# A helical minibinder against a PadR domain

The starting design was a 71-residue minibinder, modelled against the N-terminal domain of a PadR-type transcription regulator from Actinomycetes.

Target: MDTPLREPTFLILTALAAQPMHGYGLIGEVAALSDNRVSLRPGTLYGALDRLVDAGLVEVDREEVVDGRLRRYYRLSPGGETTLRTETERLRRNVEAATTRLSKRPRAALPTTPRTAGGLA

Starting design: GAEAALEKLLAEDQADYREYRRDVKRGQRELRREKGELTEREERRLRRRDENIQMFKWYLDDLEEQLAAMQ

The binder's first helix lay against the target's R41, P42, G43 and Y46. Its second ran from the acidic D50 and D54, across Y46, to a target strand bearing R69, L70 and R72. All structures and outcomes here are computational predictions, and none comes from an assay.

## 1. M55→E

With M55→E in place, predicted binding stayed about level. The methionine had rested against the target's Y46, L70 and R72, while glutamate touched only Y46 and hydrogen-bonded to it. The new bond may have offset the lost packing. The starting design was retained.

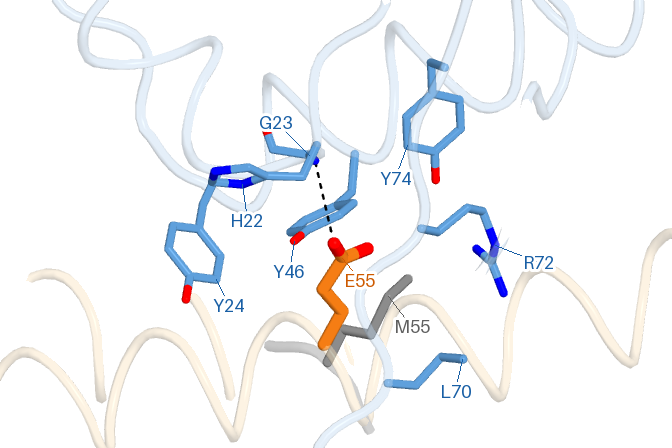
M55→E near target Y46, L70 and R72, with the old side chain gray, the new one orange and target residues blue. Each close-up shows one of several predicted models, with close polar atoms joined by dashes; some don't hold up in repeat predictions, and the text doesn't count them.

## 2. W58→N and E65→D

The binder bearing W58→N and E65→D was predicted to outperform the starting design by a wide margin. Tryptophan had lain against target R69 and L70; the smaller asparagine still met R69 and hydrogen-bonded to the L70 backbone. D65 formed a salt bridge to R69, where E65 had made no lasting contact. Binder D61 and D62 also gained contacts with target R69 and R71, respectively, suggesting a closer fit to the basic strand. Both changes were carried forward.

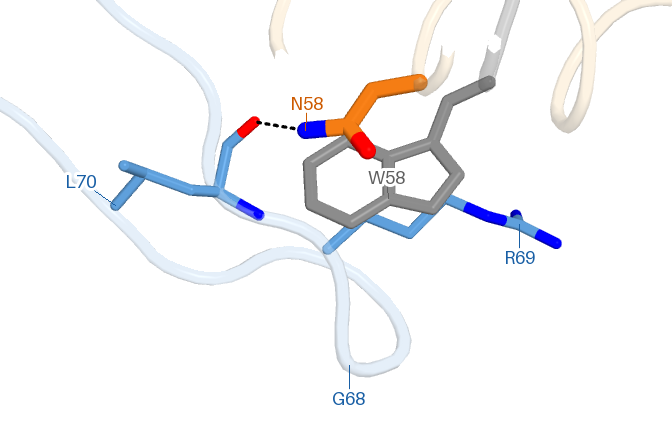
W58→N beside target G68, R69 and L70.

## 3. Y20→A and R45→Y

Together, Y20→A and R45→Y amounted to a large downgrade in predicted binding, and no reliable bound arrangement emerged. The changes removed a ring that had covered target G43 and Y46 and a charge paired with target D54. Either loss could have been responsible.

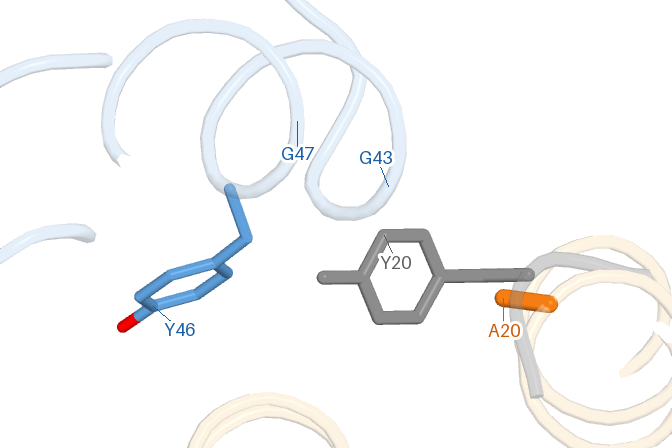
Y20→A near target G43, Y46 and G47.

## 4. M55→E and D61→A

With M55→E and D61→A, computed binding stayed roughly level. Glutamate gave up methionine's contact with target L70 but kept Y46, paired with R72, and hydrogen-bonded to Y74 and the R72 backbone. A61 still touched target R69, without aspartate's salt bridge. The extra polar contacts brought no net gain, and the mutant was set aside.

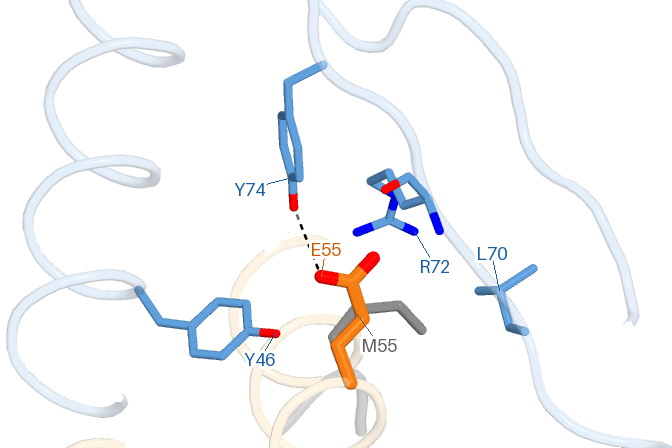
M55→E among target Y46, L70, R72 and Y74.

## 5. E51→Y and F56→H

When E51→Y and F56→H were introduced, the modelled complex was much weaker. Y51 lay against target L70 and R72 but could not replace glutamate's salt bridge to R72. H56, smaller and more polar than phenylalanine, kept target P42 and Y46 but lost G43. Both changes plausibly contributed.

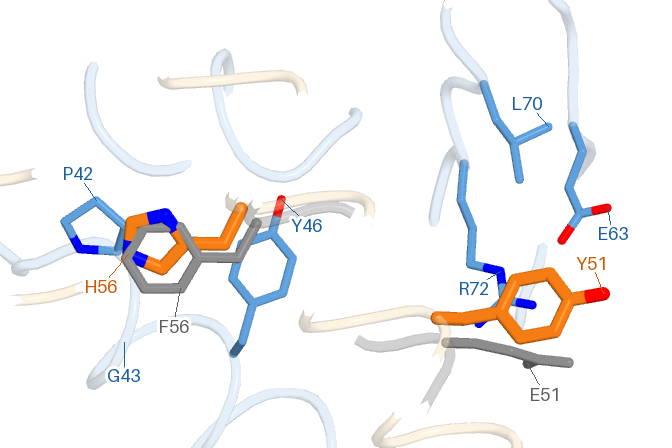
F56→H and E51→Y with target P42, G43, Y46, L70 and R72.

## 6. N52→H and D65→Y

Introduced into the best design so far, N52→H and D65→Y produced a large loss in predicted binding. Histidine kept asparagine's contact with target Y46 and added hydrogen bonds to D50 and Y74. Tyrosine, however, lost the bridge to target R69, and binder N58 lost its bond to the L70 backbone. Loosening along the strand may have outweighed the new bonds.

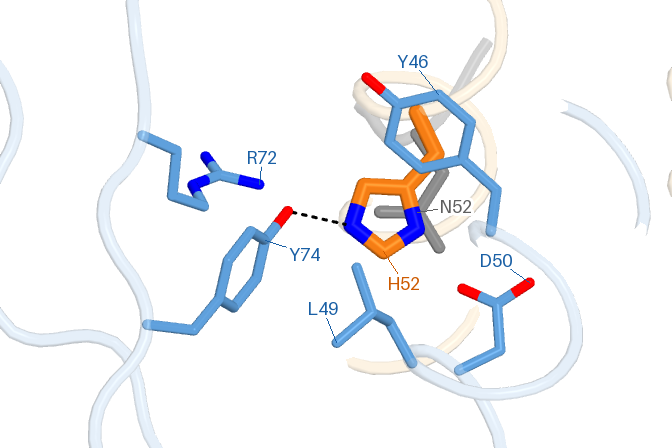
N52→H near target Y46, D50, R72 and Y74.

## 7. D65→K

D65→K sharply weakened predicted affinity. A salt bridge to target R69 gave way to two neighbouring positive charges, and binder N58, D61 and D62 each lost a contact with the strand. Repulsion probably unsettled this end of the helix, and new salt bridges elsewhere did not compensate.

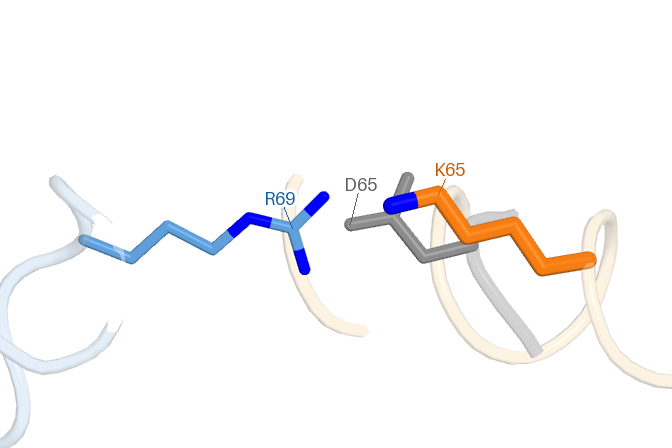
D65→K beside target R69.

## 8. Y20→R and N58→E

The binder bearing Y20→R and N58→E was predicted to fall far short of the best design so far. Arginine hydrogen-bonded to the target's G43 backbone but lost tyrosine's contact with Y46. E58 stayed against target R69, bonding to it through the main chain, but lost the hydrogen bond to L70. The two effects could not be separated.

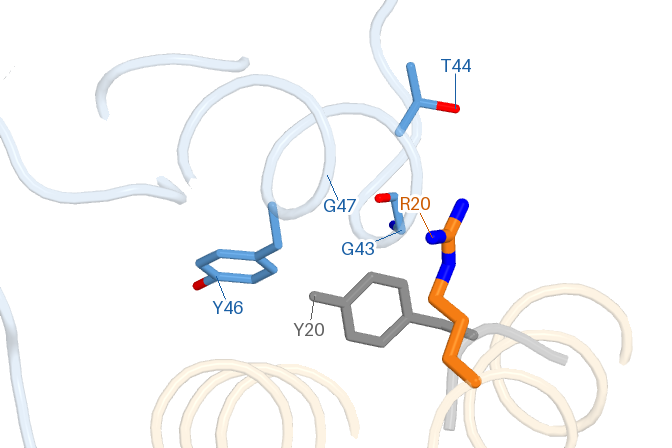
Y20→R near target G43, T44 and Y46.

## 9. D16→Y and R45→K

The pair D16→Y and R45→K was a major downgrade to modelled binding. Lysine preserved the bridge to target D54. Tyrosine exchanged aspartate's hydrogen bond to the target's G43 backbone for one to T44, and leaned on R41 and G43. Binder Y20 and F56 both lost contact with target Y46, suggesting that the bulky ring displaced its neighbours.

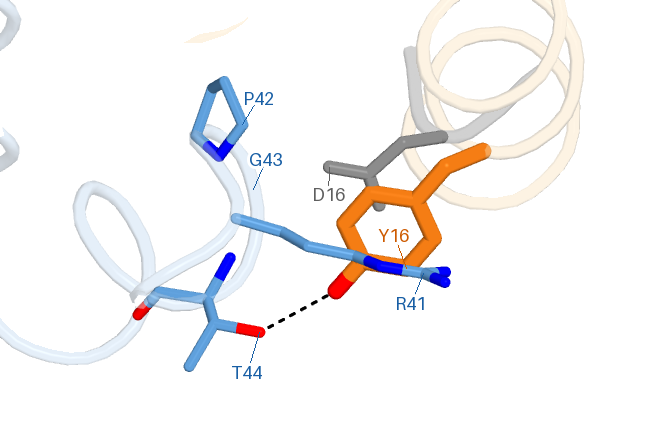
D16→Y beside target R41, G43 and T44.

## 10. N58→F

With N58→F in place, predicted binding fell. Phenylalanine lay against target R69 and L70, as the original tryptophan had, but could not make asparagine's hydrogen bond to the L70 backbone. Binder D62 also lost its bridge to target R71. A compact polar group appeared to suit this strand better than a ring.

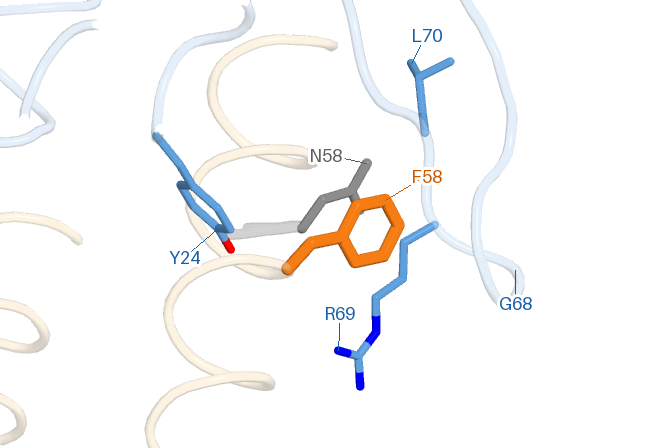
N58→F against target R69 and L70.

## 11. Y20→R and Y59→K

When Y20→R and Y59→K were introduced, the predicted complex was far weaker and had no dependable geometry. One tyrosine had covered target G43 and Y46, the other Y24 and P42. Flexible, charged side chains were probably poor substitutes on this largely uncharged surface.

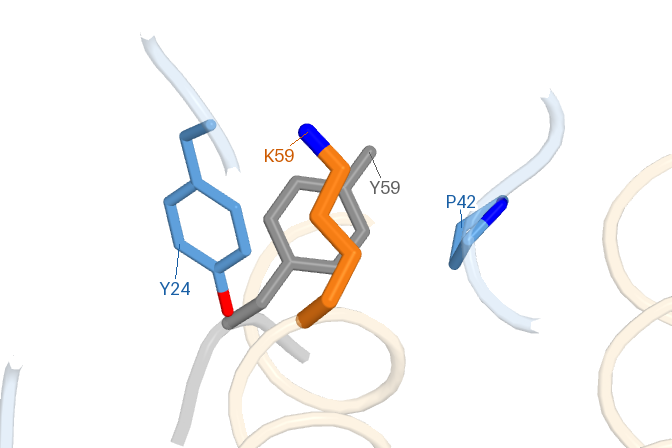
Y59→K near target Y24 and P42.

## 12. D16→R and N52→Y

D16→R and N52→Y produced a steep loss in computed binding, leaving the binder's placement uncertain. Aspartate had bonded to the target's G43 backbone, and asparagine had touched Y46. Charge reversal near target R41 or crowding at Y46 could explain the result.

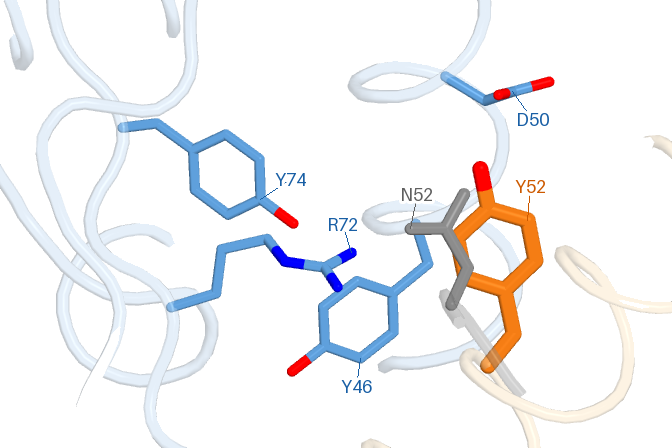
N52→Y near target Y46, D50, R72 and Y74.

## 13. E51→Q

E51→Q greatly weakened predicted affinity. Glutamine still touched target R72, hydrogen-bonded to it and also reached L70, but the salt bridge was gone. Since the two side chains are nearly the same shape, the negative charge was probably what mattered.

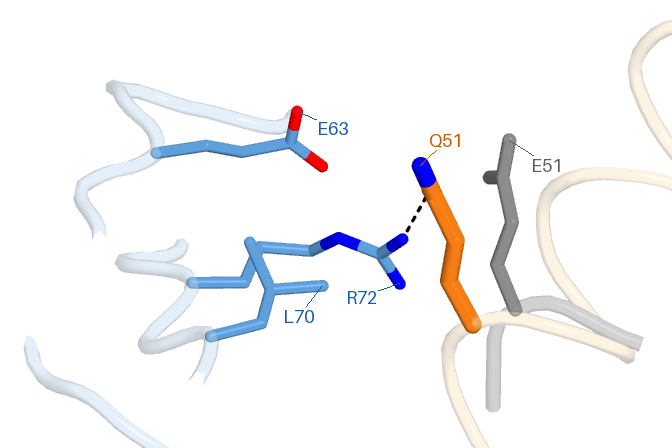
E51→Q beside target L70 and R72.

## 14. D61→A

The binder bearing D61→A alone was predicted to outperform the best design so far. Alanine kept contact with target R69 while giving up a salt bridge, so the contacts did not explain the gain. Perhaps binder D62 and D65 already satisfied R69, and alanine steadied the helix and relieved crowding of negative charges. The change was kept, and its benefit hinted that M55→E had carried a cost in mutant 4.

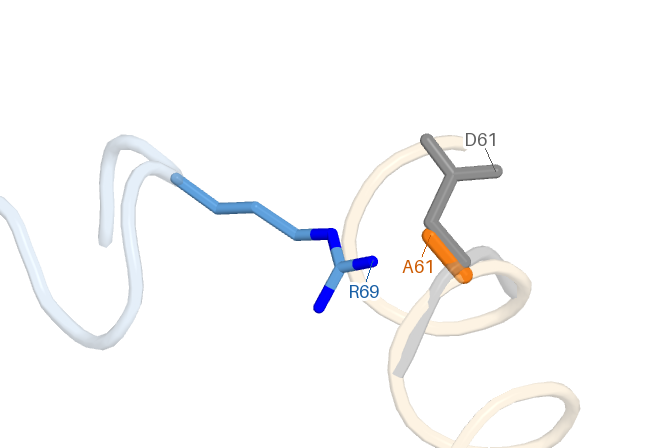
D61→A beside target R69.

## 15. R49→Q and N52→L

Together, R49→Q and N52→L were an upgrade to predicted binding. Glutamine replaced arginine's salt bridge to target D50 with a hydrogen bond. Leucine kept asparagine's contact with target Y46, offering the ring a nonpolar partner, and also reached D50. Binder R45 now paired with D50, which may have made up for the missing charge. Both changes were carried forward, their separate contributions unknown.

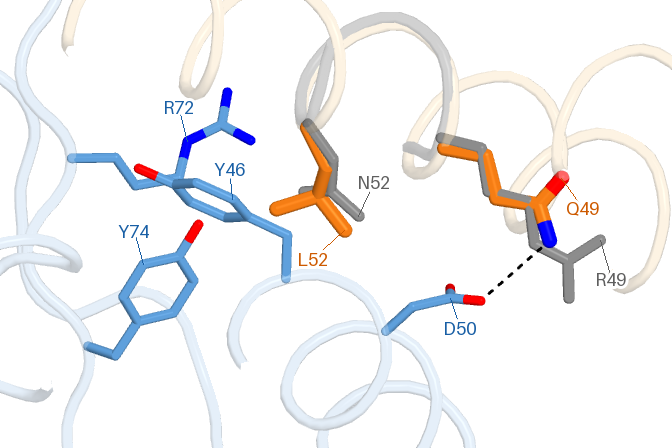
N52→L and R49→Q near target Y46 and D50.

## 16. Q49→R and F56→M

With Q49→R and F56→M in place, modelled binding fell steeply. Arginine regained its bridge to target D50 as binder R45 lost its own. Methionine touched target P42, G43 and Y46, just as phenylalanine had, but binder Y20 lost Y46. Arginine had been tolerated in earlier designs, so suspicion fell on the missing ring, though this mutant did not isolate it.

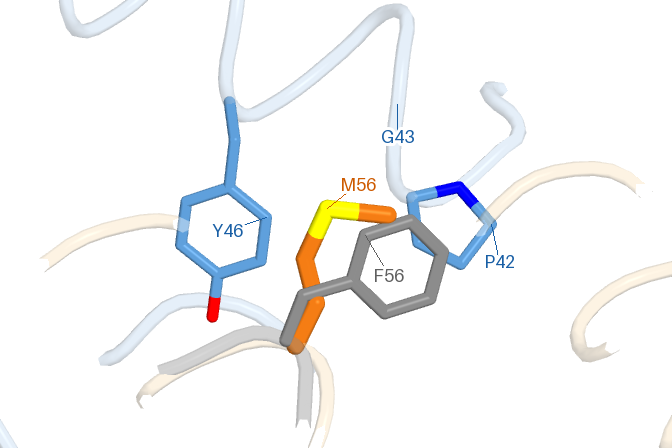
F56→M against target P42, G43 and Y46.

## 17. D62→E

When D62→E was introduced, the predicted complex was little different. Aspartate had bridged target R69 and R71, whereas the longer glutamate paired only with R71. That apparently sufficed while binder D65 served R69. The change was not kept.

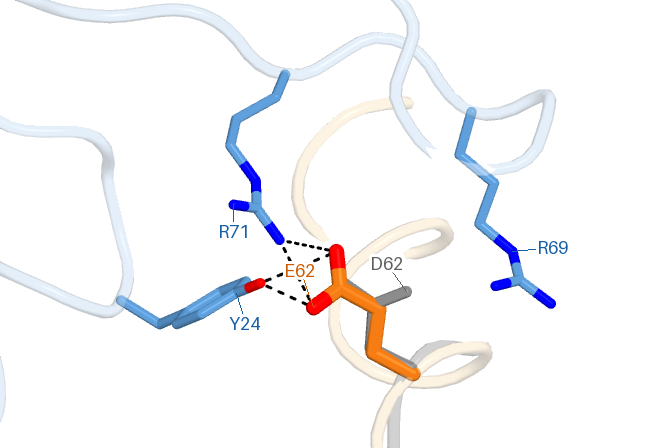
D62→E near target R69 and R71.

## 18. D16→S

D16→S produced a large loss in predicted binding. In the best design so far, aspartate both paired with target R41 and hydrogen-bonded to the G43 backbone. Serine, shorter and uncharged, made no persistent contact, which likely cost the first helix an anchor.

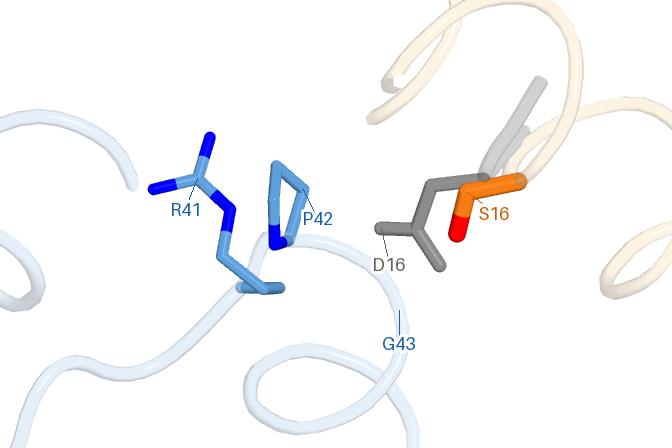
D16→S near target R41, P42 and G43.

## What the target wants from a binder

The best design overall was mutant 15, carrying R49→Q, N52→L, W58→N, D61→A and E65→D. It was predicted to bind far better than the starting design, with a confidently modelled interface.

Final design: GAEAALEKLLAEDQADYREYRRDVKRGQRELRREKGELTEREERRLRRQDELIQMFKNYLADLEDQLAAMQ

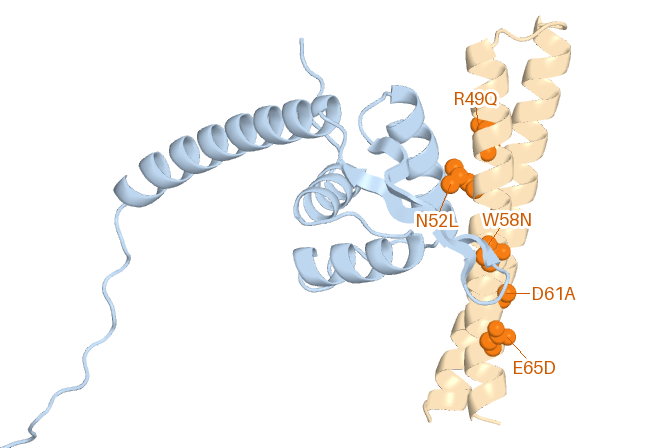
The final complex, with the target pale blue, the binder pale orange and side chains that differ from the start as orange spheres.

The predictions favored acids facing the target's arginines: binder D16 at R41 and the G43 backbone, E51 at R72, and D65 at R69. Single changes that removed or reversed these charges were very costly. Binder position 62 accepted either acid, while 61 did better as alanine. At 58, asparagine, bonded to the target's L70 backbone, was preferred to phenylalanine.

In the middle of the site, the predictions favored keeping binder Y20, F56 and Y59 over the surface formed by target Y24, P42, G43 and Y46, although these rings were only changed alongside other residues. Binder L52 and M55 completed the packing around Y46. The target's acidic D50 and D54 were met by binder R45 and R48, with neutral Q49 at D50 and the binder's own R41 at D54.

The models argued against positive charge at binder position 65 and, less directly, against bulk at 16 or polar replacements for the central rings. They also showed that an added hydrogen bond or salt bridge did not by itself improve predicted binding.